# Side-chain swaps in a nanobody against a NIPSNAP domain-containing protein

The site on this NIPSNAP domain-containing protein posed a mixed chemical problem. Hydrophobic side chains on helices and a strand lay among glutamates and exposed backbone groups, which are costly to bury without polar partners.

Target sequence: MSQYQLRVYTLRSPEALVAYENIWSQHIPGMAKHRITTHGVWTVPAAPGSEEPQLYALVSYRDADDVQERLEAYLSSPEFRADMEGFDISQIVGVAESVLTPTADSPLR

Starting nanobody: QLQLVESGGGLVQAGGSMRLSCAASRNTFFYTMGWHRQAPGKQRELVAKINAARTDYADSVKGRFTISRDNTKNTVYLQMNSLKVEDTAVYYCAAGLTGGTFDYWGQGTQVTVSS

In silico complex, binder last:
Amino acid sequence: MSQYQLRVYTLRSPEALVAYENIWSQHIPGMAKHRITTHGVWTVPAAPGSEEPQLYALVSYRDADDVQERLEAYLSSPEFRADMEGFDISQIVGVAESVLTPTADSPLR
Amino acid sequence: QLQLVESGGGLVQAGGSMRLSCAASRNTFFYTMGWHRQAPGKQRELVAKINAARTDYADSVKGRFTISRDNTKNTVYLQMNSLKVEDTAVYYCAAGLTGGTFDYWGQGTQVTVSS
Repeated sequence: MSQYQLRVYTLRSPEALVAYENIWSQHIPGMAKHRITTHGVWTVPAAPGSEEPQLYALVSYRDADDVQERLEAYLSSPEFRADMEGFDISQIVGVAESVLTPTADSPLR
Repeated sequence: QLQLVESGGGLVQAGGSMRLSCAASRNTFFYTMGWHRQAPGKQRELVAKINAARTDYADSVKGRFTISRDNTKNTVYLQMNSLKVEDTAVYYCAAGLTGGTFDYWGQGTQVTVSS
């Protein structure tokens, strides 16, 4: 079984969300080089009365890999730095992570 | 490995202020950064954490302590105001990357509040 992680990013504005969507399209192949598989990337519009939309990303790590080591290696990589070039990181106002264990009948296991 | 080094601790009178610094060996924007403290004979407790732009505080320090960061210096701060004798503890900087845990820790810095 794989180790799954749901990552949720809250952006300061819809414009920041669009920019961050483009960043994530570059992250997918970069993460794959570090044995981090992307299963989906979704957006959620800001709630009424808010301007802070969200991006959700579901990733997985091989069962034998250390999640912290893989993620730290990617965050320190030239690929990550190149992906983030020109993006104003202050536009990300929150980052949440959840470790997910597949249920017995989950389509992703 | 991410390295964290605390500084700024020492002796301060009750009612005083002090700022702790935590220097990281690399950018920690995508980490959750936290300050914990451990008083003699007590369990270590989280006092403040910061995740991107969001902060959270223990009830015992709300309104007195402020966590902040400077990403250009890879540094996280804890501003401690209106200090009380019960704030006396070793303060530790910590970082987490995988969903609500702190996996990287500094060596700690002593804060002593005298009456």

All structures and effects on binding were a prediction model's presumably reasonable guesses, and none was measured. Numbering is sequential along each chain, and residues belong to the nanobody unless labelled as the target's.

## The hydrophobic patch and its borders

The A52Y mutant was a poorer predicted binder than the starting baseline. In CDR2, alanine had rested against target V93 and G94, whereas tyrosine lay across target I92, G94 and V95. Hydrogen bonds formed elsewhere, but F30 lost target Y9, I92 and V95, suggesting that the new ring came at the expense of existing packing.

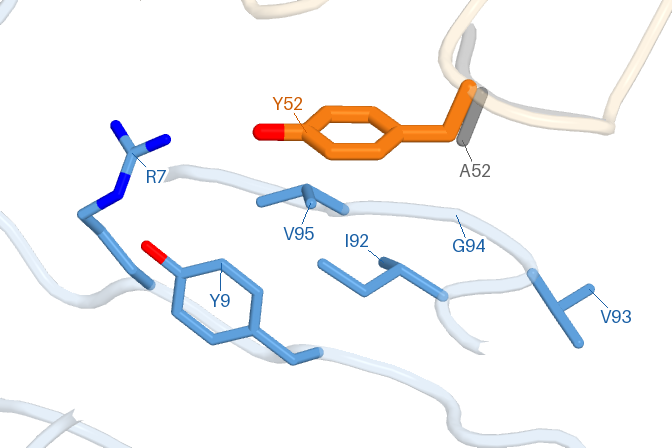
A52Y beside target I92 to V95, with the old side chain gray, the new one orange and target residues blue. Each close-up shows one of several predicted models, with close polar atoms joined by dashes; the discussion ignores those that don't recur across predictions.

With A53I and R54L together, the modelled interface deteriorated sharply. A53 had formed a backbone hydrogen bond with target V93, while R54 only grazed the surface. The mutant could not be placed reliably. A branched side chain may have crowded the strand, but neither swap was tested alone.

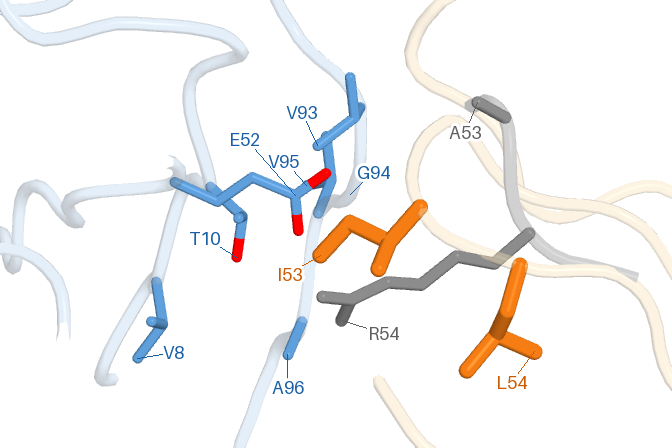
A53I and R54L, laid onto the earlier pose, near target T10, V93 and G94.

F30L brought a large predicted loss. This CDR1 phenylalanine had spanned target Y9, L75, F80, M84, I89, I92 and V95, of which leucine retained only L75 and F80. The smaller side chain apparently could not fill this broad hydrophobic patch.

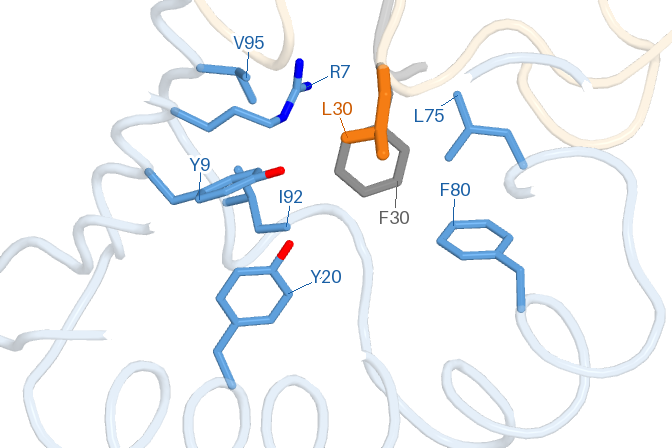
F30L among target Y9, L75, F80, I92 and V95.

The CDR3 pair L97F and D103E came out behind in the prediction. Phenylalanine kept leucine's contacts with target L71 and L75 but traded target E72 for Q68 and E97. Either acid at position 103 touched target Q68, while T98 lost target V67. These contacts did not clearly explain the loss.

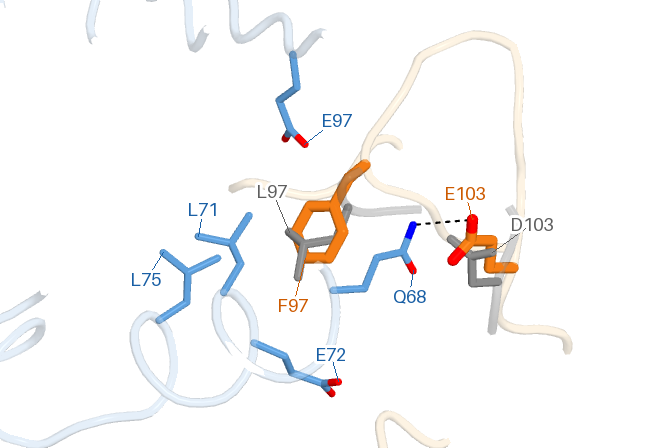
L97F and D103E near target Q68, L71, E72, L75 and E97.

## The helix at target E72 and the strand edge

Combining R26M with A52D gave a much poorer predicted binder, with no dependable pose. Methionine could not reproduce arginine's salt bridge to target E72 or its hydrogen bond to target S76. Aspartate put a charge where alanine had met target V93 and G94. Either change could have been responsible.

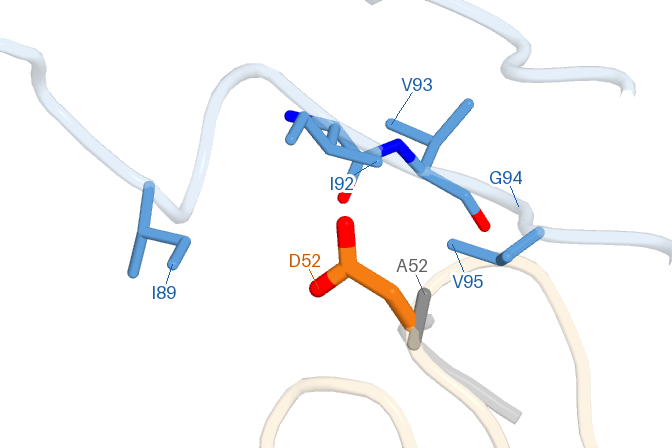
A52D, laid onto the earlier pose, near target I89 and I92 to V95.

Y31K fell far behind in the prediction. Tyrosine had only brushed target E72, yet the lysine mutant had no reliable placement. Direct contacts did not explain this, although the ring may have supported the shape of CDR1.

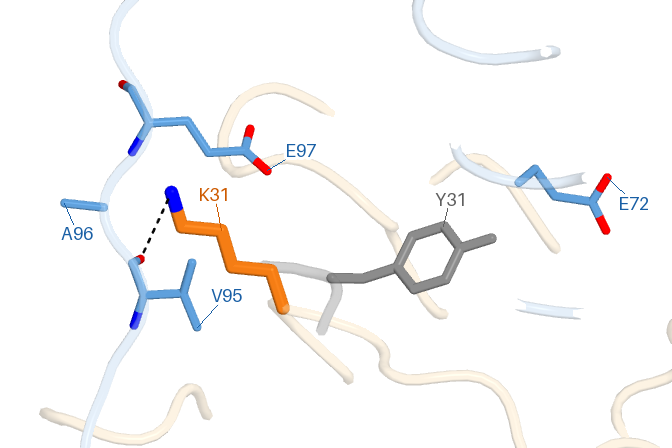
Y31K near target E72, V95, A96 and E97.

T28V with G100S left the prediction essentially unchanged, and neither was kept. Consistent with this, neither position held a persistent target contact before or after.

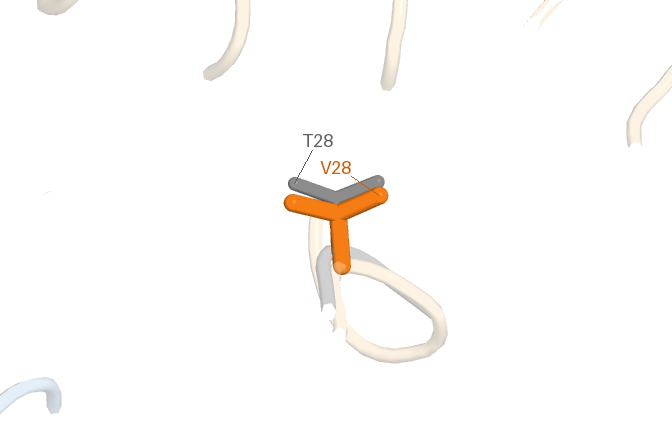
T28V, with no target residue close enough to be drawn.

The R26L and R54K mutant also finished level with the baseline in the prediction and was set aside. Leucine gave up the bonds to target E72 and S76, while lysine settled against target V93 and G94, which R54 had only skimmed. Either the effects offset each other or the salt bridge mattered little in this pose.

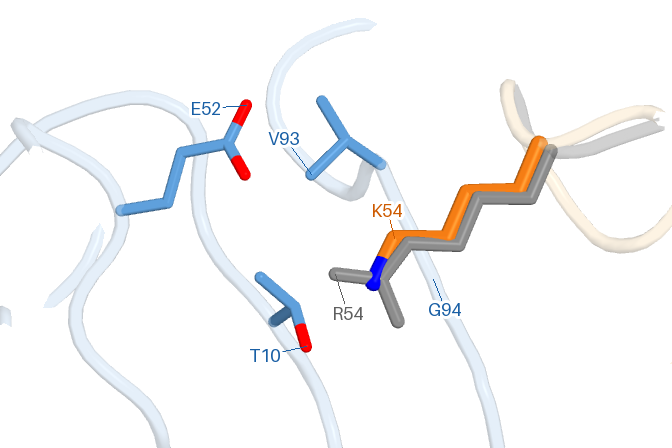
R54K near target T10, E52, V93 and G94.

Pairing F29M with R54F caused a large predicted loss and left the binding geometry uncertain. F29 had covered target I89 and I92, whereas R54 had been peripheral. Flexible methionine may have replaced the ring poorly, but its effect could not be separated from that of R54F.

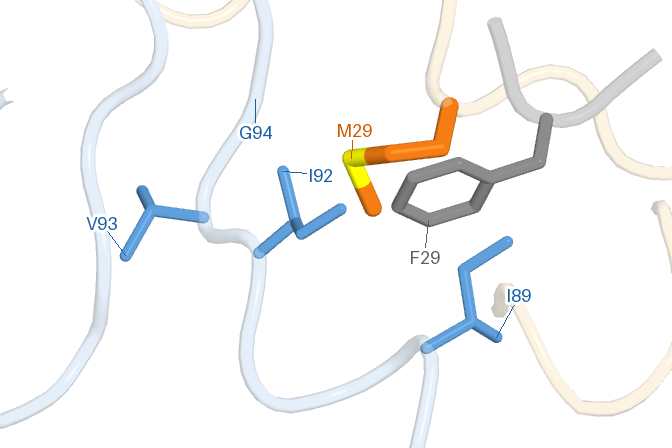
F29M near target I89, I92, V93 and G94.

After N51F, the modelled interface deteriorated severely, and no trustworthy pose emerged. Asparagine had touched target V95 and hydrogen-bonded to its backbone. Phenylalanine cannot make that bond and was probably too bulky so close to the strand.

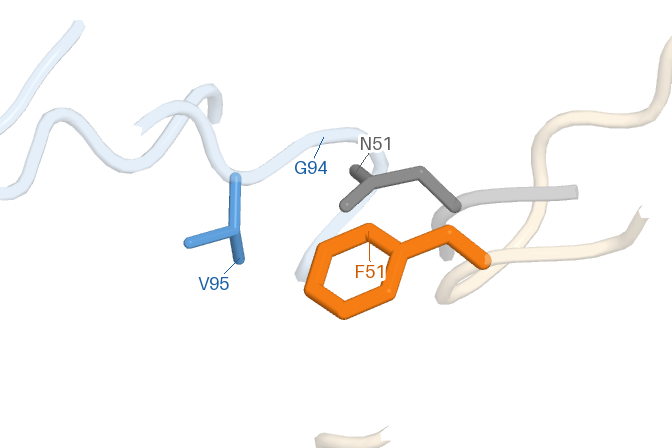
N51F beside target G94 and V95.

## The loops facing target L75, I89 and E97

R26K with Y31P came out ahead in the prediction and became the baseline. Lysine kept the salt bridge to target E72 but not the bond to target S76, and proline met target V95, which tyrosine had not. The pose shifted: T28 now touched target L75 and hydrogen-bonded to target S76, while F29 made a backbone hydrogen bond with target L75. In exchange, F29 lost target I92, and F30 lost target Y9 and L75. Proline's constrained backbone may have reshaped CDR1, though neither swap was isolated.

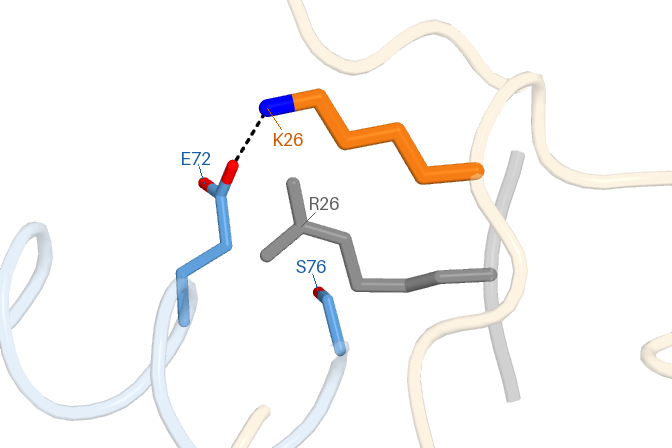
R26K near target E72 and S76, with the earlier binder laid onto the mutant's pose.

G100S, this time alone, produced a predicted gain and was carried forward. Glycine had made no lasting contact, and serine only grazed target A96 and E97, which explained little. Serine may have steadied CDR3 in a way that suited the shifted pose, since the earlier pairing with T28V had been neutral.

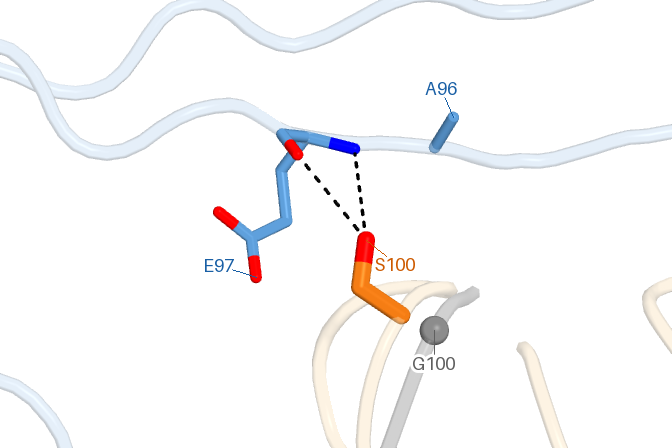
G100S near target A96 and E97.

The F29W and A52Y mutant was a better predicted binder and replaced the baseline. Tryptophan kept the backbone bond to target L75 and the packing against target F80 and I89, though it no longer packed against target L75. Compared with alanine, Y52 gave up target V93 and added target I89 and V95. A53 switched its backbone bond from target I92 to V93, which the R54 backbone also engaged. P31 loosened from target V95, and T98 lost a hydrogen bond to target E97. Since A52Y alone had been unfavorable, its accommodation here probably depended on the shifted pose or on W29.

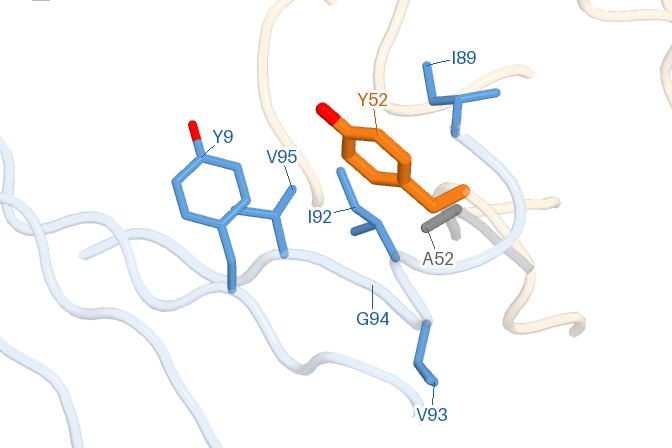
A52Y among target Y9, I89 and I92 to V95.

T28V with P31I led to a steep predicted loss. Valine, similar in shape to threonine but lacking its hydroxyl, lost the bond to target S76 and the contact with target L75. Position 31 remained marginal, yet the backbone bonds from N27 to target R81 and from W29 to target L75 disappeared, suggesting a disturbed CDR1. T28V had been tolerated when that position made no steady contact, but removing proline could also explain the difference.

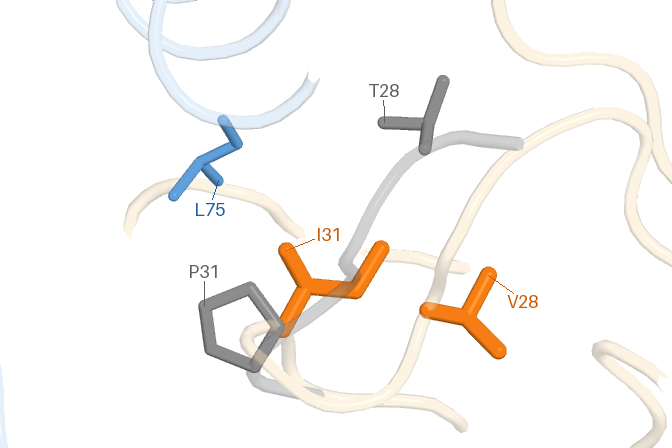
T28V and P31I near target L75, with the earlier binder laid onto the mutant's pose.

K26N with T98H came out far behind in the prediction. The shorter, neutral asparagine lost the salt bridge to target E72, and histidine lay against target L71 where threonine had met target E97. T28 also lost its bond to target S76, and L97 its contact with target L75. Because an earlier mutant had tolerated losing the salt bridge, K26N could not be assumed to be the cause.

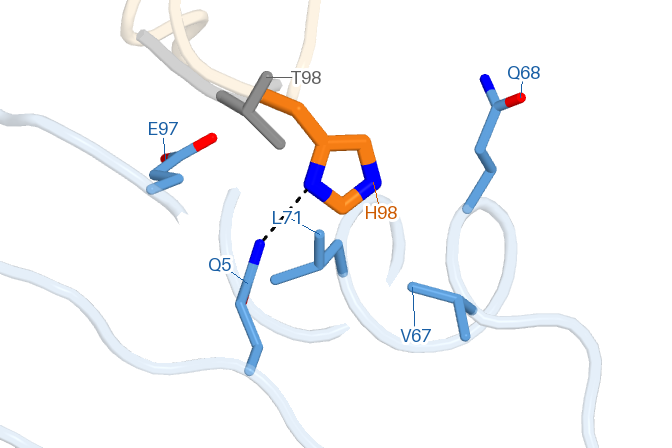
T98H near target Q68, L71 and E97.

Y52D with L97M yielded a far poorer predicted binder whose placement was unresolved. Y52 had covered target I89, I92, G94 and V95, and L97 had lain along the target helix from Q68 to L75. Both mutants containing D52 fared badly, consistent with a penalty for charge on a nonpolar surface, although each carried another swap.

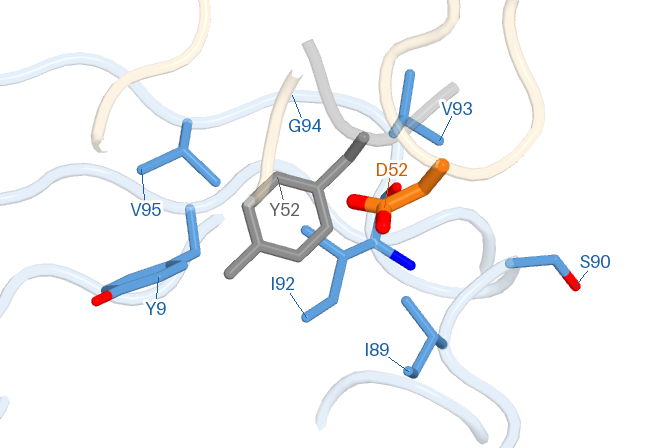
Y52D near target Y9, I89 and I92 to V95.

## The assembled interface

The best design carried R26K, F29W, Y31P, A52Y and G100S. It was a far better predicted binder than the start, and its interface was modelled with confidence.

Final nanobody: QLQLVESGGGLVQAGGSMRLSCAASKNTWFPTMGWHRQAPGKQRELVAKINYARTDYADSVKGRFTISRDNTKNTVYLQMNSLKVEDTAVYYCAAGLTGSTFDYWGQGTQVTVSS

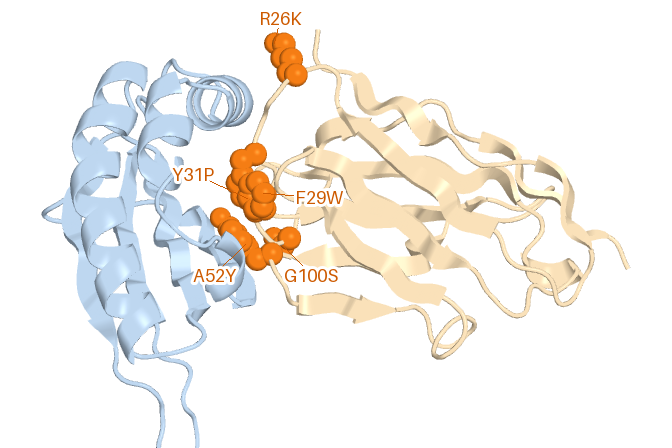
The final complex, with the target pale blue, the binder pale orange and side chains that differ from the start as orange spheres.

Along the target's helices, the predictions favored a CDR1 combining lysine at position 26 for target E72, a hydroxyl at 28 for target S76, a large aromatic at 29 for target F80 and I89, and proline at 31. Along the strand, they favored hydrogen-bonding asparagine at 51 and small alanine at 53, with tyrosine at 52 only alongside the remodelled CDR1. The preferred CDR3 had leucine at 97 against the helix, threonine at 98 and serine at 100 near target E97, and Y104 hydrogen-bonded to target E72.

The predictions disfavored phenylalanine at 51, lysine at 31 and leucine at 30, all tested on the starting design, although F30 was no longer a main contact in the final pose. On the weaker evidence of paired swaps, they also argued against aspartate at 52, bulky hydrophobic residues at 53 and 54, and aromatic rings at 97 and 98.